Scientist: How does the starting nanobody sit on its target, large ribosomal subunit protein uL24 from the PVC group?
Target: MAQAIKRKQEVVVISGAHKGKRGKVLSVKKNERVLIEGVNLITKYERKTQENPEGGSVERESSIHYSNVMSAEKFDAKQKK
Starting nanobody: QVQLVESGGGLVQAGGSLRLSCTASGYIDGLFLMAWYRQAPGKERELVAAIFSDGDDDYADSVKGRFTISRDNTKNTVSLQMDSLKPEDTAVYYCNARFDDDDTDYSYLFWGQGTQVTVSS

Folding the sequences together gives this model.
Amino acid sequence: MAQAIKRKQEVVVISGAHKGKRGKVLSVKKNERVLIEGVNLITKYERKTQENPEGGSVERESSIHYSNVMSAEKFDAKQKK
Amino acid sequence: QVQLVESGGGLVQAGGSLRLSCTASGYIDGLFLMAWYRQAPGKERELVAAIFSDGDDDYADSVKGRFTISRDNTKNTVSLQMDSLKPEDTAVYYCNARFDDDDTDYSYLFWGQGTQVTVSS
Repeated sequence: MAQAIKRKQEVVVISGAHKGKRGKVLSVKKNERVLIEGVNLITKYERKTQENPEGGSVERESSIHYSNVMSAEKFDAKQKK
Repeated sequence: QVQLVESGGGLVQAGGSLRLSCTASGYIDGLFLMAWYRQAPGKERELVAAIFSDGDDDYADSVKGRFTISRDNTKNTVSLQMDSLKPEDTAVYYCNARFDDDDTDYSYLFWGQGTQVTVSS
């Protein structure tokens, strides 16, 4: 497991669909993945039925692999040349 | 399968204080974070404060030193003590709970219905 990424550390997504987004790490998951606050949010909508007339939605937050993130400190340092 | 109930919002003058409370009920296995978010009219919902299941906490810069998140002695209740309130703190405040699921690459999020906080100048 990469030891450069810790909970509460600010990171930048450096590749993939969320490239450029910043956020704090909420959890370090298995398989070298991290959950980043506010990144990769998906709402799953449950259909209304007679048994469940209100329906519902469940929001998910998908983890991102370490190779697609960098600490914000390191990222900002690279921007200075 | 989790329900979040907020309370404690209201109208207060600038410089005043409010205490918000949120209780999670139902199945809580996997709960690793409870948090307060807020959304002002015309703005995106923003994280205000979070408390992890191990008691660690974090705050938005705009509220550090003024707001305190804590867990009550009763399990699954978190509070947000808001001191030195400013008109800019006016928003709907939402309780949020996050659950970790070891079998997936996801966490699940549940939201309360929101409680209005209005700070008059």

Colleague: Numbering each chain sequentially, CDR3 pairs backbone to backbone with the target's Glu59, Glu61 and Ser63. CDR2 aspartates meet its Arg7, Lys8 and Lys24, while the binder's Phe32, Leu33, Phe52 and Arg98 gather around target Leu26. All structures and outcomes here are computed predictions of the interface, not measurements.

Scientist: What does the substitution D58N do in CDR2?

Colleague: The calculation disfavors it. Asp58 packs against target Lys8 and Lys24 and forms a salt bridge with the latter. Neutral asparagine cannot form that bridge, but this mutant has no reliable pose, so the cause is uncertain.

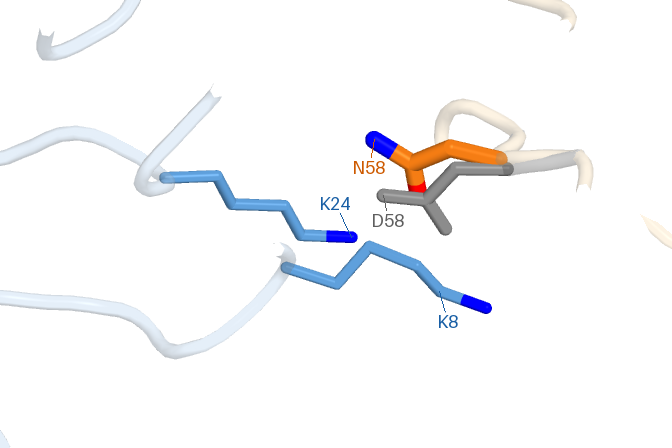
D58N overlaid on the earlier pose near target Lys8 and Lys24, with the old side chain gray, the new orange and target residues blue. Only one of the repeated predictions is pictured each time, with dashes for its possible hydrogen bonds; the description keeps to bonds found in a majority of the models.

Scientist: And D101K with S107A, in CDR3?

Colleague: That pair is favored and becomes the best design so far. Position 101 only grazes target Lys29 either way, and Ala107 keeps serine's backbone bond to target Glu61. The binder's Gln1 gains contacts with target Gln50, Glu51 and Pro53, though neither substitution can be credited alone.

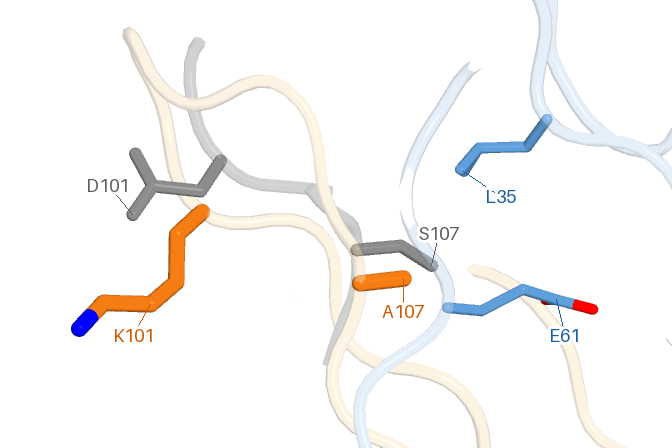
S107A and D101K, with target Leu35 and Glu61.

Scientist: Building on that, D56G in CDR2 with Y108F in CDR3?

Colleague: This mutant is disfavored. Glycine gives up Asp56's salt bridges to target Arg7 and Lys8. Phenylalanine still lies against target Val58 and Arg60, but loses Tyr108's hydrogen bond and packing with Glu46. Either loss could matter.

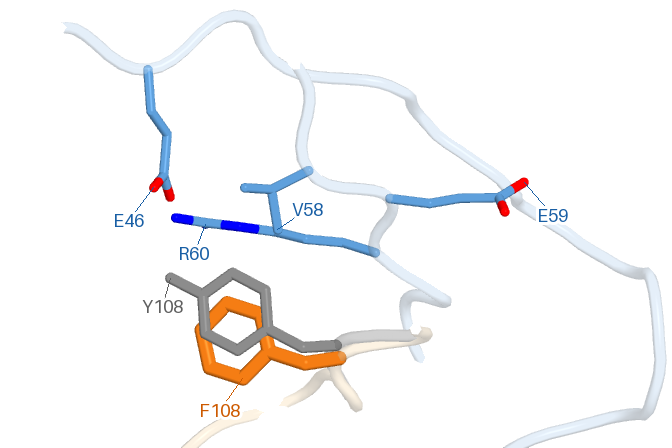
Y108F, with target Glu46, Val58, Glu59 and Arg60.

Scientist: What about F32Y in CDR1 and F52R in CDR2?

Colleague: The calculation disfavors them. Tyr32 makes fuller contact with target Ser27 and Leu35. Arg52 hydrogen-bonds to the backbone of target Leu26, but surrenders phenylalanine's packing on Lys8 and Leu26 and brings positive charge beside Arg7, a plausible cost.

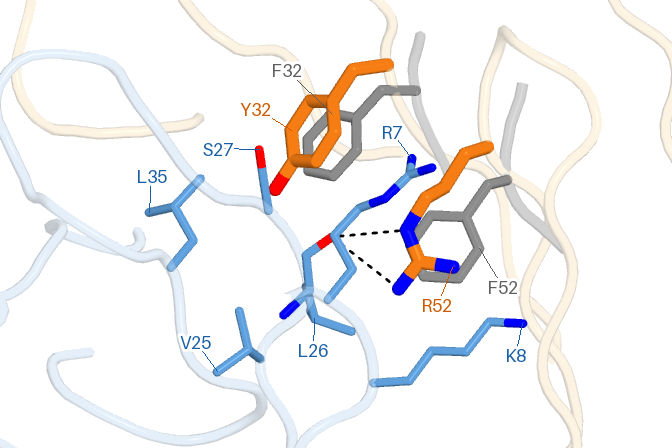
F52R and F32Y, with target Arg7, Lys8, Leu26, Ser27 and Leu35.

Scientist: How do R98K and Y106N fare in CDR3?

Colleague: They are disfavored, although the main contacts survive. Lys98 retains the salt bridge to target Glu61, and Asn106 still meets Arg60 and Ser62, adding a hydrogen bond to Ser62. The binder's Leu109 loses target Leu41, so the smaller side chains may support the loop less well.

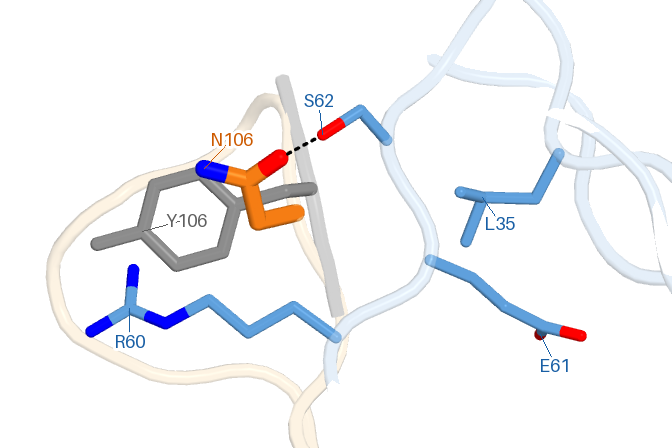
Y106N, with target Leu35, Arg60, Glu61 and Ser62.

Scientist: Suppose CDR3 takes D103K and F110Y.

Colleague: The calculation is indifferent, so neither is kept. Position 103 loses a faint contact with target Lys30, and either ring at 110 merely brushes target Glu51.

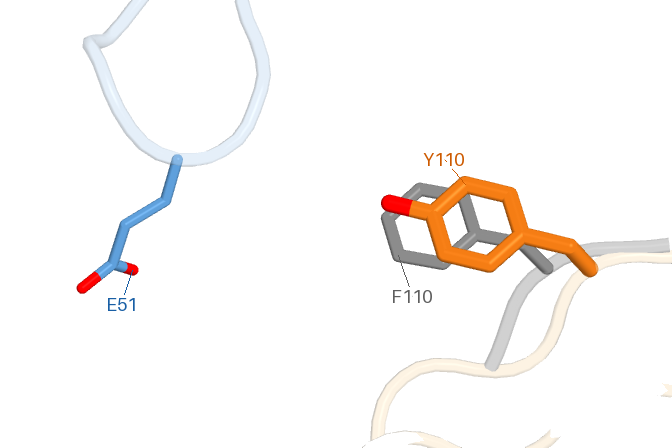
F110Y, with target Glu51.

Scientist: And Y27H in CDR1?

Colleague: It is neither favored nor disfavored. Histidine drops Tyr27's packing on target Gln50 and Glu51, and the binder's Gln1 loses its backbone bonds to both. That target loop apparently contributes little through these contacts.

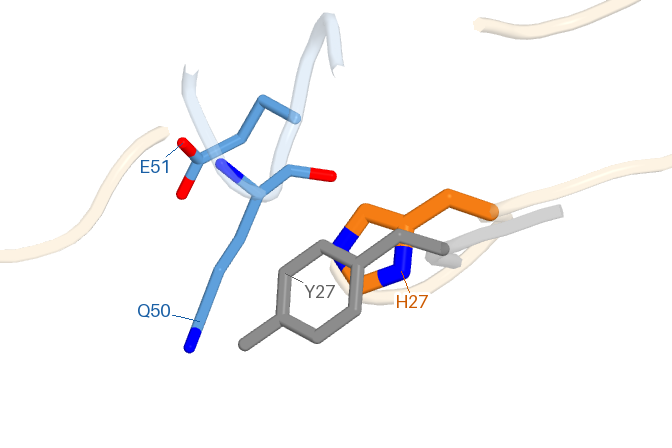
Y27H, with target Gln50 and Glu51.

Scientist: What about Y27W, with D103N in CDR3?

Colleague: The outcome is essentially unchanged, and Tyr27 and Asp103 stay. Tryptophan rests on target Gln50 and Glu51 as tyrosine does, and Asn103 remains at the fringe of Lys30. The binder's Gln1 again sheds contacts without evident cost.

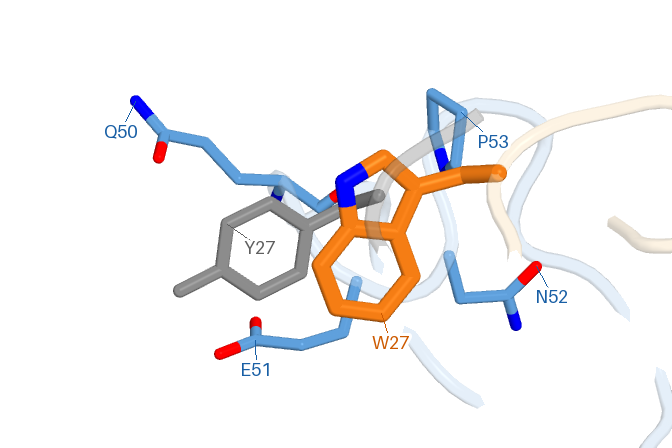
Y27W, with target Gln50, Glu51, Asn52 and Pro53.

Scientist: What does Y108R do in CDR3?

Colleague: The calculation favors it, making this the best design so far. Arginine replaces tyrosine's hydrogen bond to target Glu46 with a salt bridge and still packs on Val58. That charge pairing seems to outweigh the nearness of the target's positive Arg60.

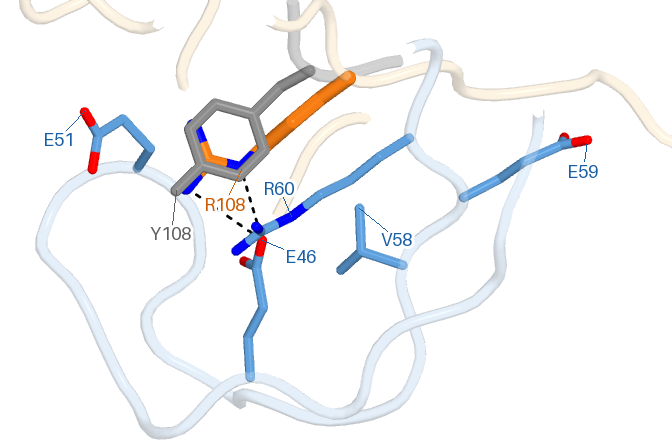
Y108R, with target Glu46, Glu51, Val58, Glu59 and Arg60.

Scientist: With Arg108 in place, how about R98Y and D105E in CDR3?

Colleague: The pair is disfavored. Tyr98 still packs on target Leu26, but offers Glu61 a hydrogen bond in place of a salt bridge. Glu105 preserves the backbone bonds with target Ser63, which makes position 98 the likelier cause.

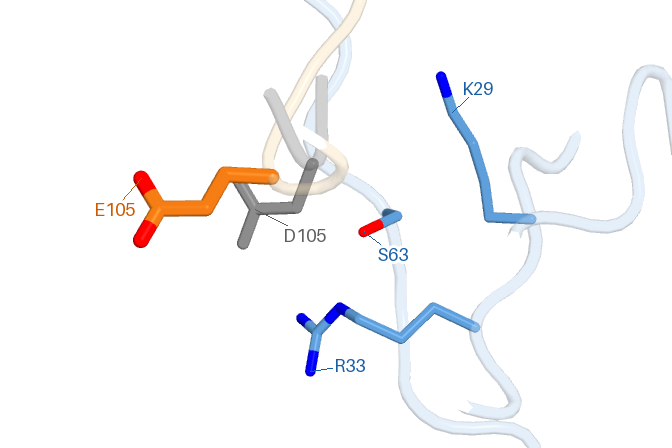
D105E, with target Lys29, Arg33 and Ser63.

Scientist: And R98H with D105L?

Colleague: That mutant is strongly disfavored. His98 also reduces the salt bridge with target Glu61 to a hydrogen bond, while Leu105 keeps the bonds to Ser63. The binder's Leu109 loses target Arg60. Since the lysine mutant keeps the bridge and also suffers, arginine's reach may matter alongside its charge, though each has a second substitution.

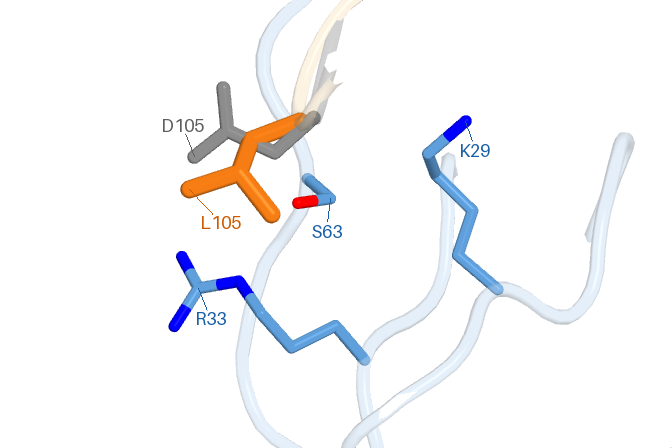
D105L, with target Lys29, Arg33 and Ser63.

Scientist: What about F52W in CDR2 with D105T in CDR3?

Colleague: The calculation shows no real preference, so they are not adopted. Tryptophan preserves the aromatic packing on target Arg7, Lys8 and Leu26, adding a hydrogen bond to Leu26's backbone. Thr105 holds target Ser63 as aspartate does, consistent with a contact that relies on the main chain.

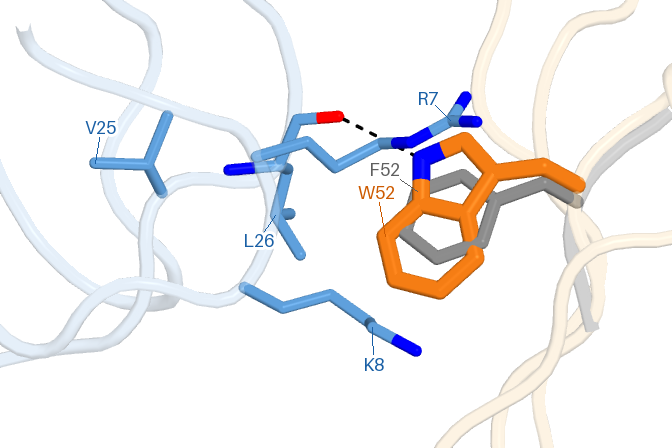
F52W, with target Arg7, Lys8, Val25 and Leu26.

Scientist: How about F32S in CDR1 with D58Q in CDR2?

Colleague: Together they are disfavored. Serine loses Phe32's light contacts around target Leu26. Gln58 still touches target Lys8 but no longer pairs with Lys24, and the binder's Phe52 slips off Lys8. New contacts from the binder's Asp56 and Asp100 apparently fail to compensate.

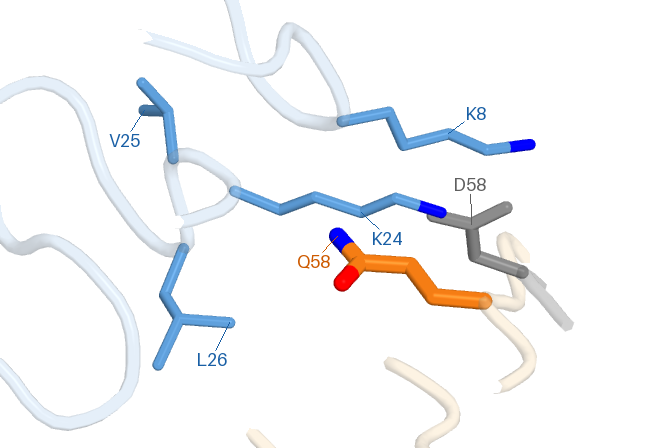
D58Q, with target Lys8, Lys24, Val25 and Leu26.

Scientist: And L109I with F110V, in CDR3?

Colleague: The calculation disfavors this mutant. Isoleucine keeps the backbone bond to target Glu59 but loses leucine's packing on Leu41 and Arg60, while Val110 loses phenylalanine's contact with Val58. Both branch close to the backbone and probably cover this surface less well.

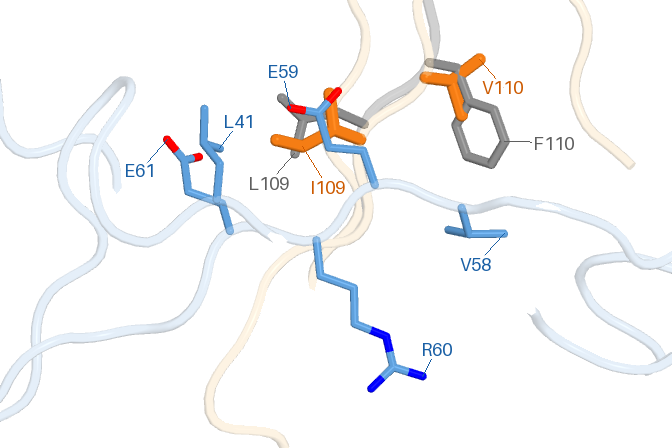
L109I and F110V, with target Leu41, Val58, Glu59, Arg60 and Glu61.

Scientist: What happens with F99Q and D100S in CDR3?

Colleague: They are favored, giving a new best design so far. Neither residue at 99 holds a steady target contact, and Ser100 trades the salt bridge with target Lys29 for a hydrogen bond. The binder's Phe32 gains packing on target Leu26 and Ser27, and its Gln1 bonds to Glu51 again. Indirect settling may help, but the local contacts don't explain the gain.

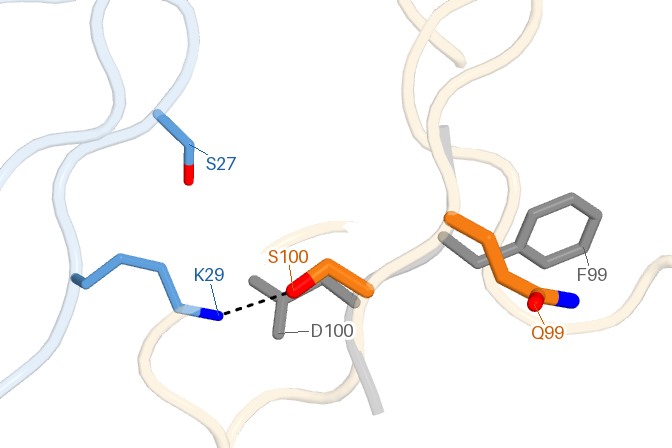
D100S and F99Q, with target Ser27 and Lys29.

Scientist: On that design, what about G30S in CDR1 with D58N in CDR2?

Colleague: The calculation rates it about level, so it is not carried forward. Position 30 has no lasting target contact either way. Asn58 packs on target Lys8 and hydrogen-bonds to Lys24 in place of the salt bridge. Unlike the earlier D58N mutant, this one suggests the charge is dispensable in some settings.

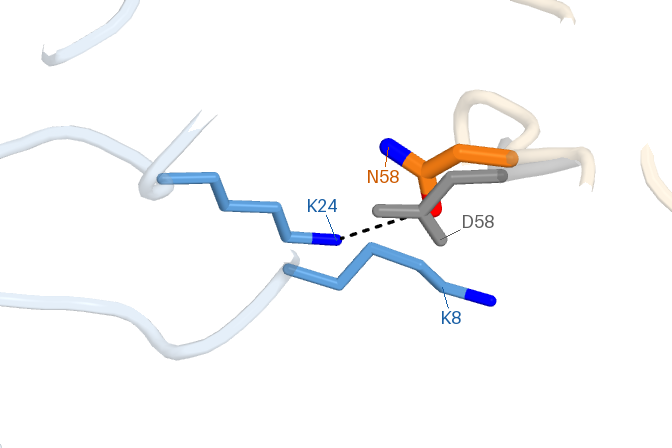
D58N, with target Lys8 and Lys24.

Scientist: And L33D in CDR1?

Colleague: It is heavily disfavored. Leu33 packs against target Leu26, whereas aspartate scarcely reaches it, and the binder's Phe32 loses its packing on Leu26 and Ser27. A charge beside this hydrophobic side chain probably disrupts the whole cluster.

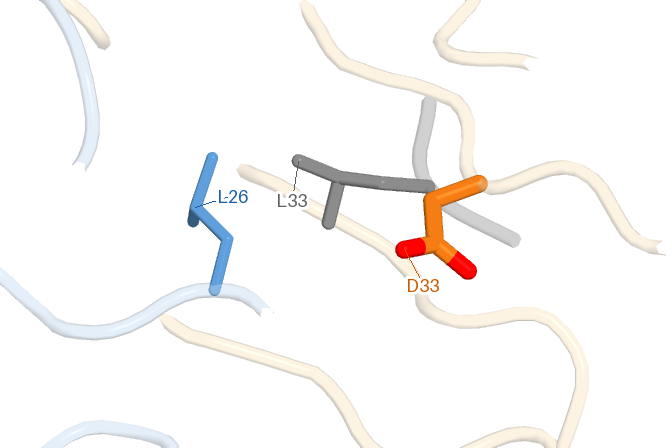
L33D, with target Leu26.

Scientist: Which design comes out best overall?

Colleague: The one carrying F99Q, D100S, D101K, S107A and Y108R. It is strongly favored over the start, with moderate confidence in its predicted interface, where Lys101 and Arg108 both form salt bridges with target Glu51.
Final nanobody: QVQLVESGGGLVQAGGSLRLSCTASGYIDGLFLMAWYRQAPGKERELVAAIFSDGDDDYADSVKGRFTISRDNTKNTVSLQMDSLKPEDTAVYYCNARQSKDDTDYARLFWGQGTQVTVSS

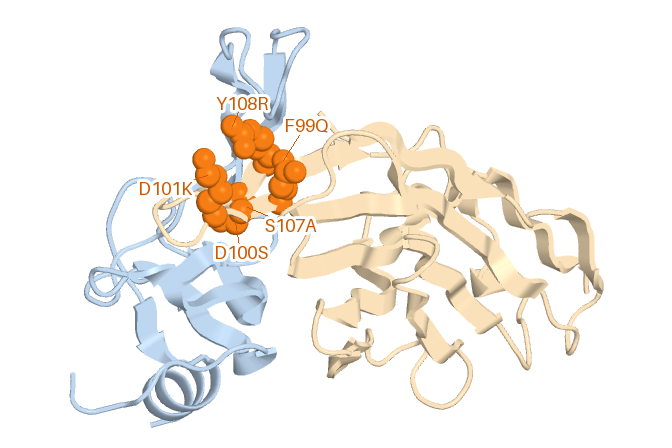
The final complex, with the target pale blue, the binder pale orange and side chains that differ from the start as orange spheres.

Scientist: So what does this target want from a binder?

Colleague: The predictions favor hydrophobic cover for target Leu26, from the binder's Leu33 and aromatic rings at 32 and 52. They favor CDR3 pairing along target Glu59 to Ser63, with Leu109 reaching Leu41, Arg98 meeting Glu61 and Arg108 meeting Glu46. CDR2 aspartates suit the target's Arg7, Lys8 and Lys24, although binder position 58 can sometimes be neutral. Binder positions 27 and 103 look tolerant, and 105 seems to work mainly through its backbone.

The clearest thing to avoid is an acidic residue at binder position 33. With less certainty, because those substitutions come in pairs, the predictions also argue against positive charge at 52, replacing Arg98, stripping the side chain from 56, and losing the packing at 109 and 110.